User: The target is a bacterial aldehyde-activating protein: MENTDNSTQHGRCLCGAVQFDATNAGTDFHACHCPMCRRWASGPLFAVNAESVVFSGEENLQRYASSDWAERGFCRQCGSNLFYFLKPANAYHLCVGAFDNAANFKIASEIFVDHQPAGYAFAGQHPRLTEQQVLEQFGSED

The starting design is an 87-residue minibinder: SPQQFIIRVIVRVMREYGASAFIEAAFLRLMRHRRERGRAASPEELIRMLRLILKAMEKKYDIDLRVRKRKDGTYDIDIRIRRKKNQ

Predicted complex (target, then binder):
């Protein structure tokens, strides 16, 4: 399975009962340090956006409505977290660790870094945004 | 731009009616991600997202949305939101 910007990338939960094929997700991921992501993932959530996602094993896919506008998906058999889904945008943010080729992914940005626990940092140079900075990025009039 | 205007309307609704900062950030990051890949959401797509956001609120709120595209490509958006009475 090849990992390109115009190709399909495969992933699955730990036990394999839920699988997915994600189109045009790339391999550059974002890390979210917010308290909700930390509670759910036991660390920052590493996620990529995909243009489209096709699931198999959906009878084992559990969705938790975290708000009126969002769901978090996981495998009901093994508990593997698979995605955050933003319903109005029909947009899946897929957990990097679920991809077969996850070792080829690299970090491209961090958000909510003001919530990051002390004691660790990710390698590389990339944008690191506090909660306020993320919320302000659409504040200027263009 | 019409896109930035509609995005601001969406964010204002999300912020005022109980979205966590994470949900606002996820939406804004998605819009930026799409723009950087040359796939920016059109004004029409953003209006569809706004309608879905408001529709999800209808259990708690009575909502009147009016959208008009002007000849110059700008948009008039009028949203009236009232909390439903008990029952």
């Amino acid at each position: 399975m090849e990992n390109t910007d115009n190709s399909t990338q495969h992933g699955r939960c730990l036990c394999g009962a839920v699988q997915f094929d994600a189109t045009n997700a790339g391999t550059d991921f974002h890390a979210c340090h917010c308290p909700m992501c930390r509670r759910w993932a036991s660390g920052p959530l590493f996620a990529v956006n995909a243009e489209s996602v096709v699931f198999s094993g959906e009878e084992n896919l559990q969705r938790y409505a975290s708000s009126d506008w969002a769901e978090r998906g996981f495998c009901r058999q093994c508990g593997s977290n698979l995605f955050y889904f933003l319903k109005p945008a029909n947009a899946y943010h897929l957990c990097v660790g679920a991809f077969d080729n996850a070792a080829n992914f690299k970090i491209a940005s961090e958000i909510f870094v003001d919530h990051q626990p002390a004691g660790y940092a990710f390698a590389g140079q990339h944008p690191r945004l506090t909660e306020q900075q993320v919320l302000e990025q659409f504040g200027s009039e263009d | 731009s019409p896109q930035q205007f509609i995005i601001r309307v969406i964010v204002r609704v999300m912020r005022e009616y109980g979205a966590s900062a994470f949900i606002e950030a996820a939406f804004l990051r998605l819009m930026r991600h799409r723009r950087e890949r040359g796939r920016a959401a059109s004004p029409e797509e953003l209006i569809r997202m706004l309608r879905l956001i408001l529709k999800a609120m209808e259990k708690k709120y009575d909502i009147d949305l009016r959208v008009r595209k002007r000849k110059d490509g700008t948009y008039d958006i009028d949203i009236r939101i009232r909390r439903k009475k008990n029952q």

How does it sit on the target?

Model: Every structure and binding effect described here is computed rather than measured. The binder's second helix supplies much of the interface. Its A21 and A25 rest against target F112, F22 meets target C32, C34, C37 and Y84, and F27 and L28 touch target L86 and F138, respectively. Its R29 hydrogen-bonds to target H30 and S109.

Binder M14 in the first helix joins I53 and M57 in the third around target loop residue W69. The third helix also lies against target D68, P88 and A89. Each variant is compared with the working design, the best so far, beginning with this one.

User: Does the binder mutation A21->F enhance affinity?

Model: No, predicted affinity is greatly diminished. In the second helix, alanine fits against target F112 and E131, whereas with phenylalanine the binder has no reliable placement. The ring probably needs more room than the site offers, so A21 stays.

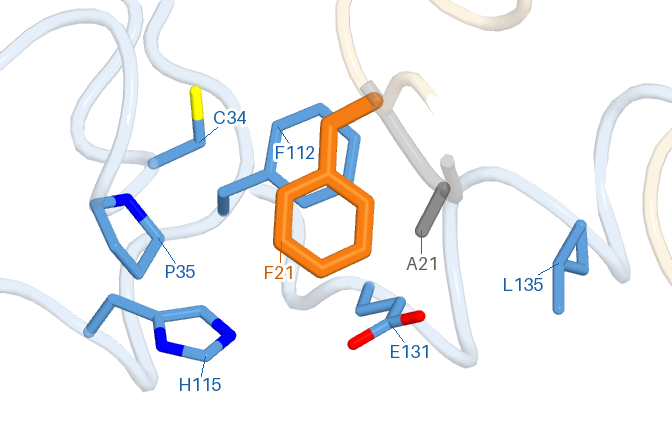
A21->F near target C34, P35, F112 and E131, with the old side chain gray, the new one orange and target residues blue. Each close-up shows one of several predicted models, with close polar atoms joined by dashes; some don't hold up in repeat predictions, and the text doesn't count them.

User: If we introduce I7->A and R32->K, should we expect improvement?

Model: No, expect no meaningful change. Alanine in the first helix still touches target F138, as isoleucine does. In the second helix, lysine trades arginine's glancing contact with target Q137 and F138 for a salt bridge to target E141, perhaps too exposed to add much. Neither mutation is kept.

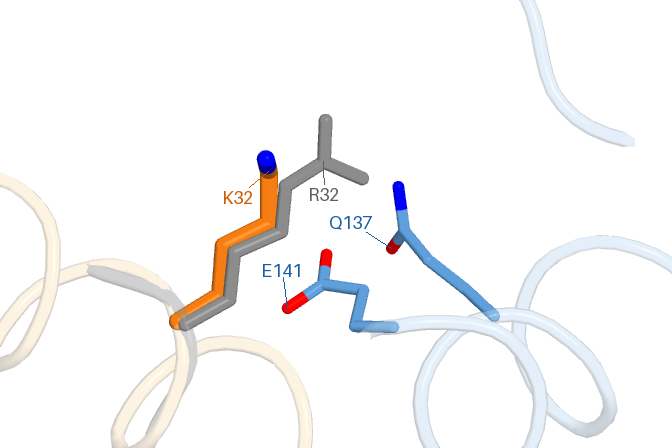
R32->K beside target Q137 and E141.

User: Is the I23->D variant a poorer binder than the working design?

Model: No, it is predicted to be a far better one. Isoleucine at this second-helix position only grazes target S67, W69, Y84 and L86, while aspartate hydrogen-bonds to S67 and Y84. Their hydroxyls likely favor an acceptor, which a hydrocarbon side chain cannot supply.

Elsewhere, binder R37 and K60 gain salt bridges to target E51 and D68, respectively, and binder A21 leaves target E131. I23->D enters the working design.

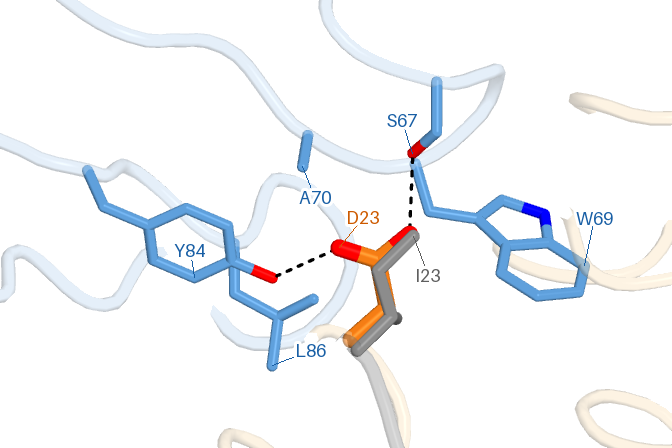
I23->D with target S67, W69, Y84 and L86.

User: Choose one label for A25->V with L30->T: beneficial, detrimental or neutral.

Model: Beneficial, by prediction. Both lie in the second helix. Valine keeps alanine's contact with target F112 and extends to V134 and L135, plausibly filling a hydrophobic patch. Threonine keeps leucine's contact with target A91 and adds a hydrogen bond to target H93. Binder R37 also gains a hydrogen bond to target N24. Neither mutation can be credited alone, and both join D23 in the working design.

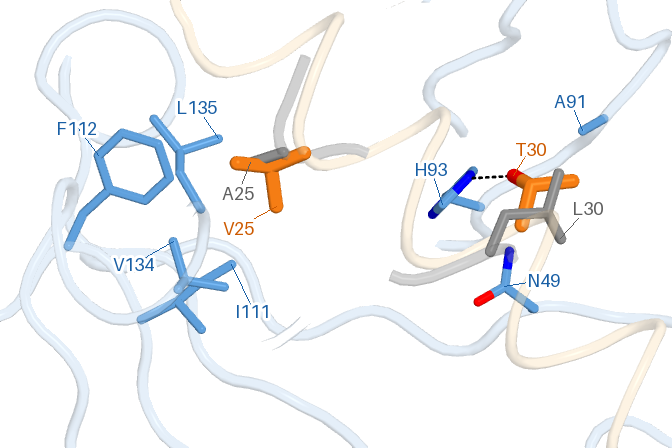
A25->V and L30->T among target A91, H93, F112, V134 and L135.

User: True or false: A56->N would boost affinity.

Model: False; predicted affinity falls sharply. Alanine in the third helix rests on target D68. Asparagine hydrogen-bonds to that residue's backbone, but binder I53 loses its backbone hydrogen bond to target W69, and binder L52 leaves target P88. The larger side chain may push the helix out of position, so A56 stays.

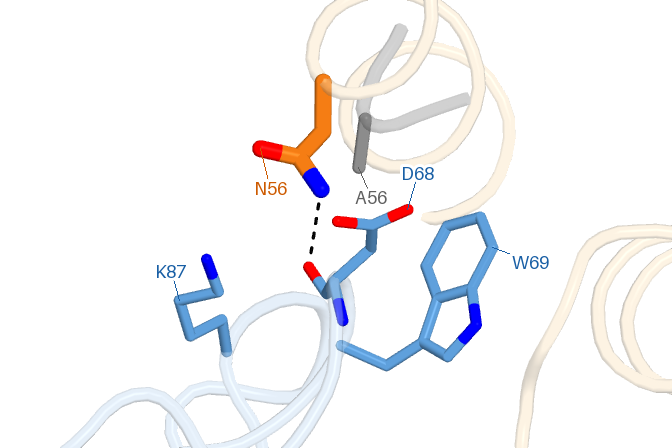
A56->N near target D68, W69 and K87.

User: True or false: F22->V changes binding very little.

Model: True, as modelled. Phenylalanine in the second helix touches target C32, C34, C37 and Y84, while valine reaches only C34. The ring apparently contributes less than its contacts suggest. The working design is unchanged.

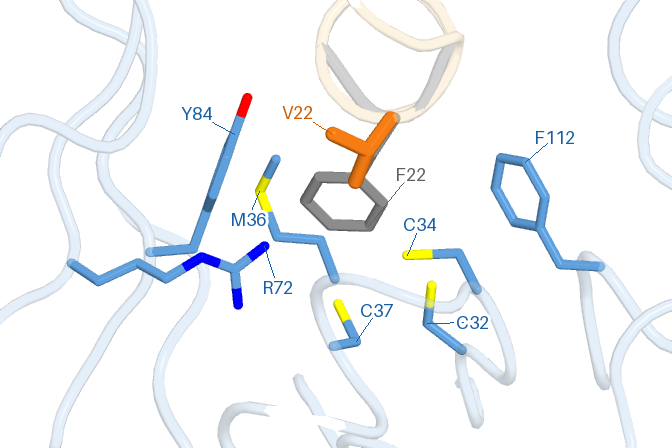
F22->V with target C32, C34, C37 and Y84.

User: Does Q4->K show enhanced affinity over the working design?

Model: No, predicted affinity is comparable. Glutamine in the first helix skims target E141 and D142, while lysine lies against D142 and hydrogen-bonds to its backbone. This end of the target chain may be too mobile to serve as an anchor. Q4 stays.

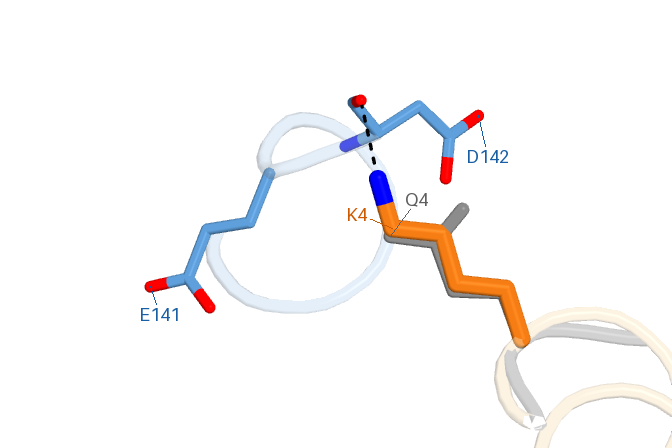
Q4->K beside target E141 and D142.

User: Should we expect D23->N with V25->Y to improve the binder?

Model: No, expect about the same binding. Asparagine preserves the hydrogen bonds to target S67 and Y84, suggesting that they matter more than the negative charge. Tyrosine keeps valine's contacts with target F112 and V134, and exchanges target L135 for I111 and F138. The two effects could also offset each other, and neither mutation is adopted.

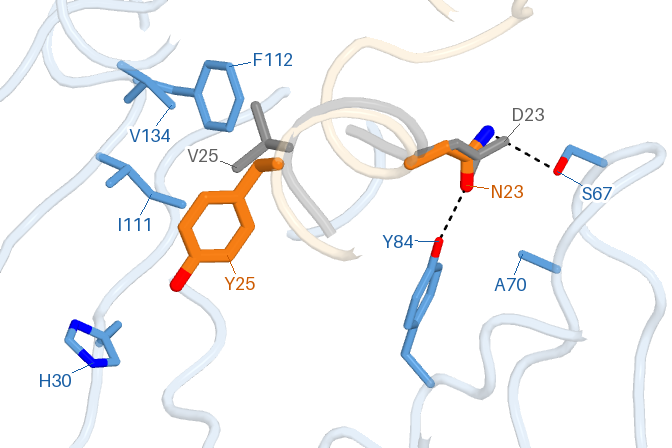
D23->N and V25->Y with target S67, Y84, I111, F112 and V134.

User: Is the R37->K variant a poorer binder?

Model: No, it is computed to be equivalent. Arginine in the second helix hydrogen-bonds to target N24, whereas lysine leans on target E51. That hydrogen bond seems dispensable, but with no advantage to lysine, R37 remains.

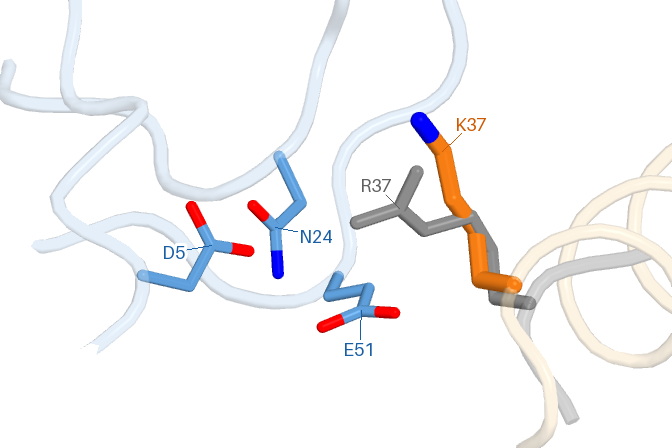
R37->K near target D5, N24 and E51.

User: Is F27->G with R29->Q beneficial, detrimental or neutral?

Model: Strongly detrimental to predicted binding. Glycine gives up nearly all of phenylalanine's contact with target L86, and glutamine only brushes target H30, where arginine rests. Binder E24 and V25 also lose target L135. Lost packing and glycine's tendency to loosen a helix could both undermine the second helix, though the mutations' shares are unknown. Both are dropped.

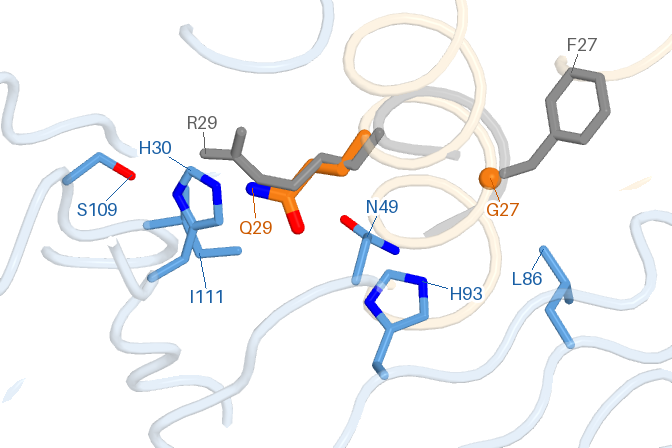
F27->G and R29->Q with target H30, N49, L86, H93 and I111.

User: True or false: A56->H would raise affinity.

Model: False; modelled affinity drops steeply. Histidine keeps alanine's contact with target D68 and hydrogen-bonds to its backbone. As with asparagine, however, binder L52 parts from target P88, and binder I53 loses its hydrogen bond to target W69. The new bond seems a poor trade for the third helix's fit, so alanine is retained.

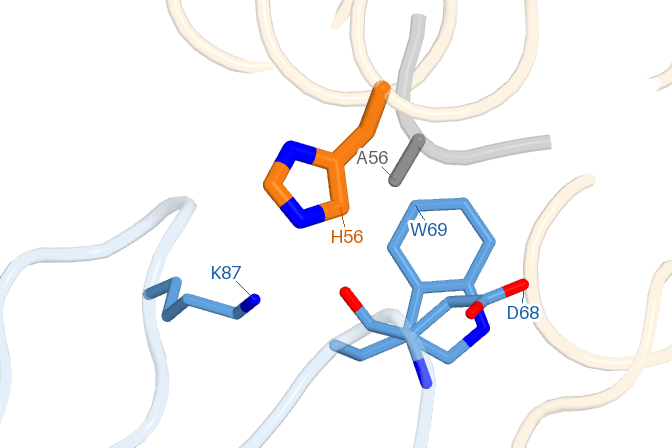
A56->H near target D68, W69 and K87.

User: True or false: M14->S with E24->L leaves binding much as it is.

Model: False; predicted binding deteriorates. Serine in the first helix still touches target W69, and leucine in the second still touches target L135. The losses lie elsewhere, between binder V25, R29 and I53 and target L135, H30 and W69, respectively, the last being the backbone hydrogen bond. Serine may support the tryptophan less well than methionine, but either mutation could be responsible. Neither is kept.

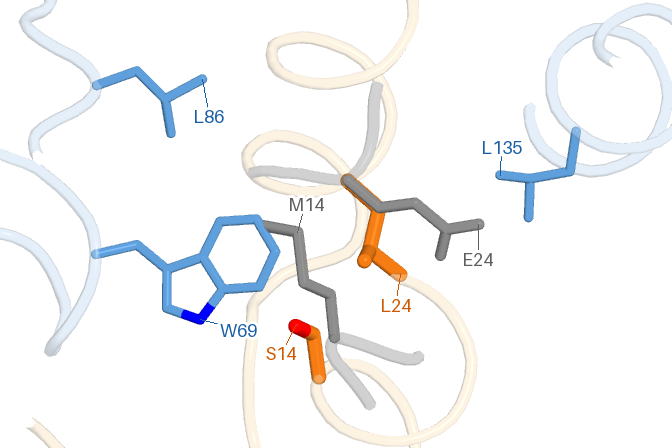
M14->S and E24->L with target W69, L86 and L135.

User: Does F22->S with H33->Y enhance affinity?

Model: No, computed affinity is comparable. Serine largely abandons the ring's contacts with the target cysteines and Y84. Farther along the second helix, tyrosine keeps histidine's contact with target N49, adds target A50 and hydrogen-bonds to the backbones of target N24 and E51. Gains may balance losses, although F22->V already suggests that the ring is dispensable. The working design stands.

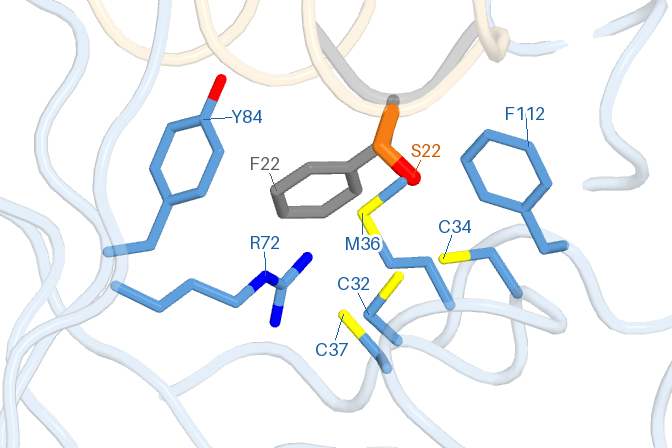
F22->S among target C32, C34, M36, C37, R72 and Y84.

User: If we introduce R32->E and R34->K, should binding improve?

Model: No, expect little difference. Binder R32 only grazes target Q137 and F138, and binder R34 hydrogen-bonds to the backbone of target A89. Neither replacement holds a stable contact, so these second-helix positions appear peripheral. Both arginines stay.

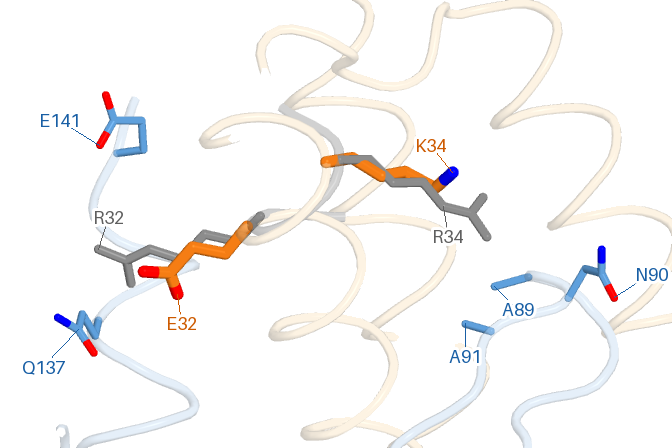
R32->E and R34->K near target A89, N90, Q137 and E141.

User: Does R29->M with A56->K make a poorer binder?

Model: Yes, it is predicted to be poorer. Methionine keeps arginine's contact with target H30 and adds I111 and F138, while lysine loses alanine's hold on target D68. Binder A21 and E24 also separate from target E131 and L135. Trouble at binder position 56 would fit the asparagine and histidine results, but this pair does not isolate it. Both are left out.

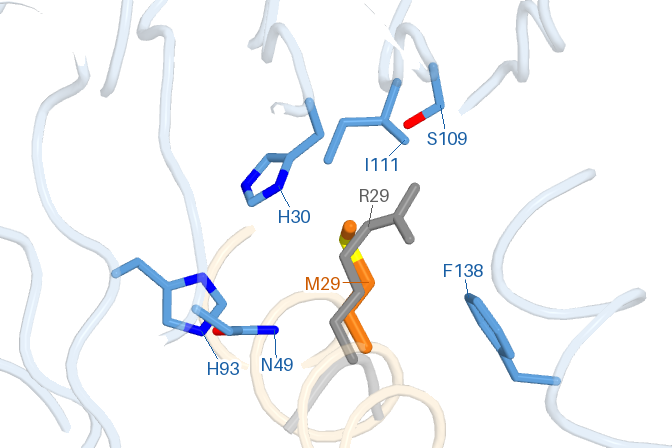
R29->M with target H30, I111 and F138.

User: Which label fits D23->A: beneficial, detrimental or neutral?

Model: Detrimental, in the prediction. Alanine still touches target W69 but cannot hydrogen-bond to target S67 or Y84. This supports the inference that aspartate's value lies in pairing with those hydroxyls, and D23 stays.

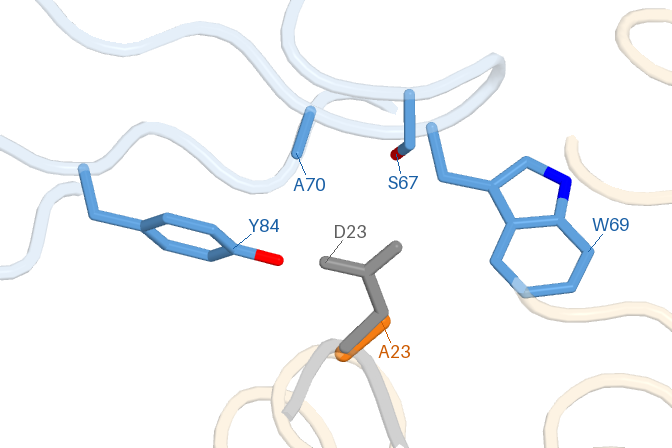
D23->A with target S67, W69, A70 and Y84.

User: True or false: R32->K alone would boost affinity.

Model: False; predicted affinity stays level. Arginine's faint contact with target Q137 and F138 gives way to no lasting contact. The salt bridge to target E141 seen alongside I7->A does not recur, suggesting that it is incidental. R32 remains.

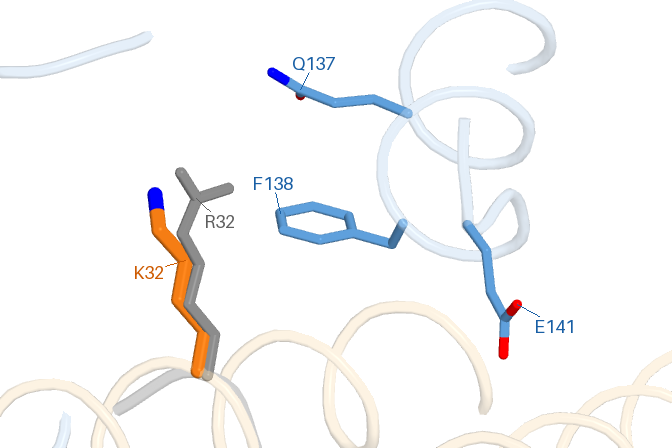
R32->K beside target Q137, F138 and E141.

User: True or false: A19->M with D23->E changes binding very little.

Model: False; modelled binding deteriorates greatly. In the loop before the second helix, methionine reaches target W69, where alanine now has no stable contact, but binder M14 loses that tryptophan. Glutamate keeps the hydrogen bond to target S67 and loses aspartate's contacts with target Y84 and W69. Glutamate may be too long, methionine may displace its neighbor, or both. Neither is carried forward.

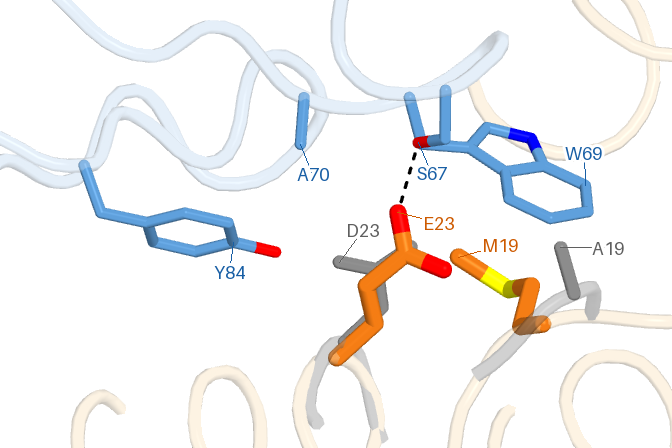
A19->M and D23->E with target S67, W69, A70 and Y84.

User: Does I7->W with L28->K show enhanced affinity?

Model: No, predicted affinity is diminished. Binder I7 has no stable target contact in the working design, and tryptophan only skims target F138 and G139. Lysine keeps leucine's contact with target F138 and hydrogen-bonds to the backbone of target L135, but binder M14 and R37 lose target W69 and N24. A charge beside this hydrophobic patch may be costly, though the contacts do not settle the cause. Neither mutation is kept.

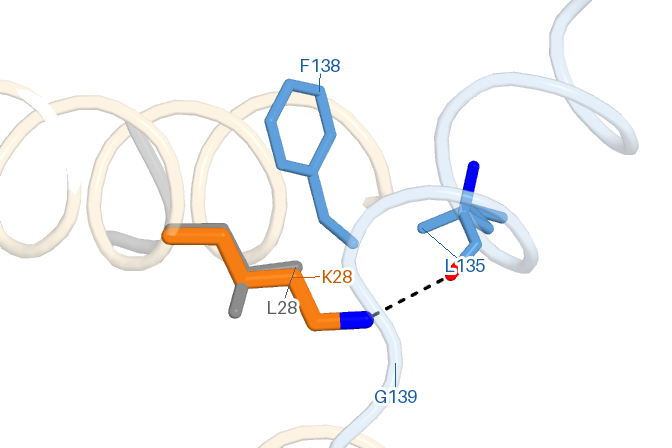
L28->K near target L135, F138 and G139.

User: Which design ranks best overall?

Model: The one carrying I23->D, A25->V and L30->T: SPQQFIIRVIVRVMREYGASAFDEVAFLRTMRHRRERGRAASPEELIRMLRLILKAMEKKYDIDLRVRKRKDGTYDIDIRIRRKKNQ

It is predicted to bind far better than the starting design, and its interface is modelled with confidence.

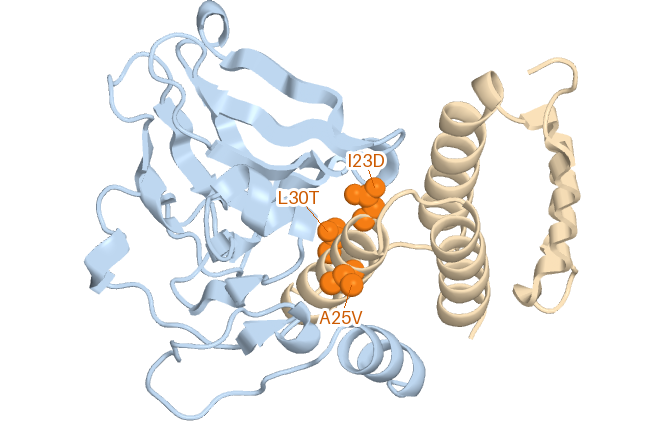
The whole complex, with the target pale blue, the binder pale orange and the side chains from I23->D, A25->V and L30->T as orange spheres.

User: What does this target want from a binder?

Model: The predictions most clearly favor a short hydrogen-bonding side chain at binder position 23 that reaches both target S67 and Y84. Aspartate does this, as does asparagine in a paired variant. Isoleucine and alanine fare worse, and so does the pair containing glutamate. Also favored, as a pair, are hydrophobic V25 against target F112, V134 and L135, and small, polar T30 beside target H93.

The predictions favor keeping binder positions 21 and 56 small, avoiding phenylalanine at the first and asparagine or histidine at the second. Less directly, paired variants support retaining hydrophobic M14, F27 and L28 against target W69, L86 and F138, respectively. Binder positions 4, 22, 32, 34 and 37 tolerate the replacements tried, without predicted gain. Added contacts are best avoided when they cost the existing fit around target W69.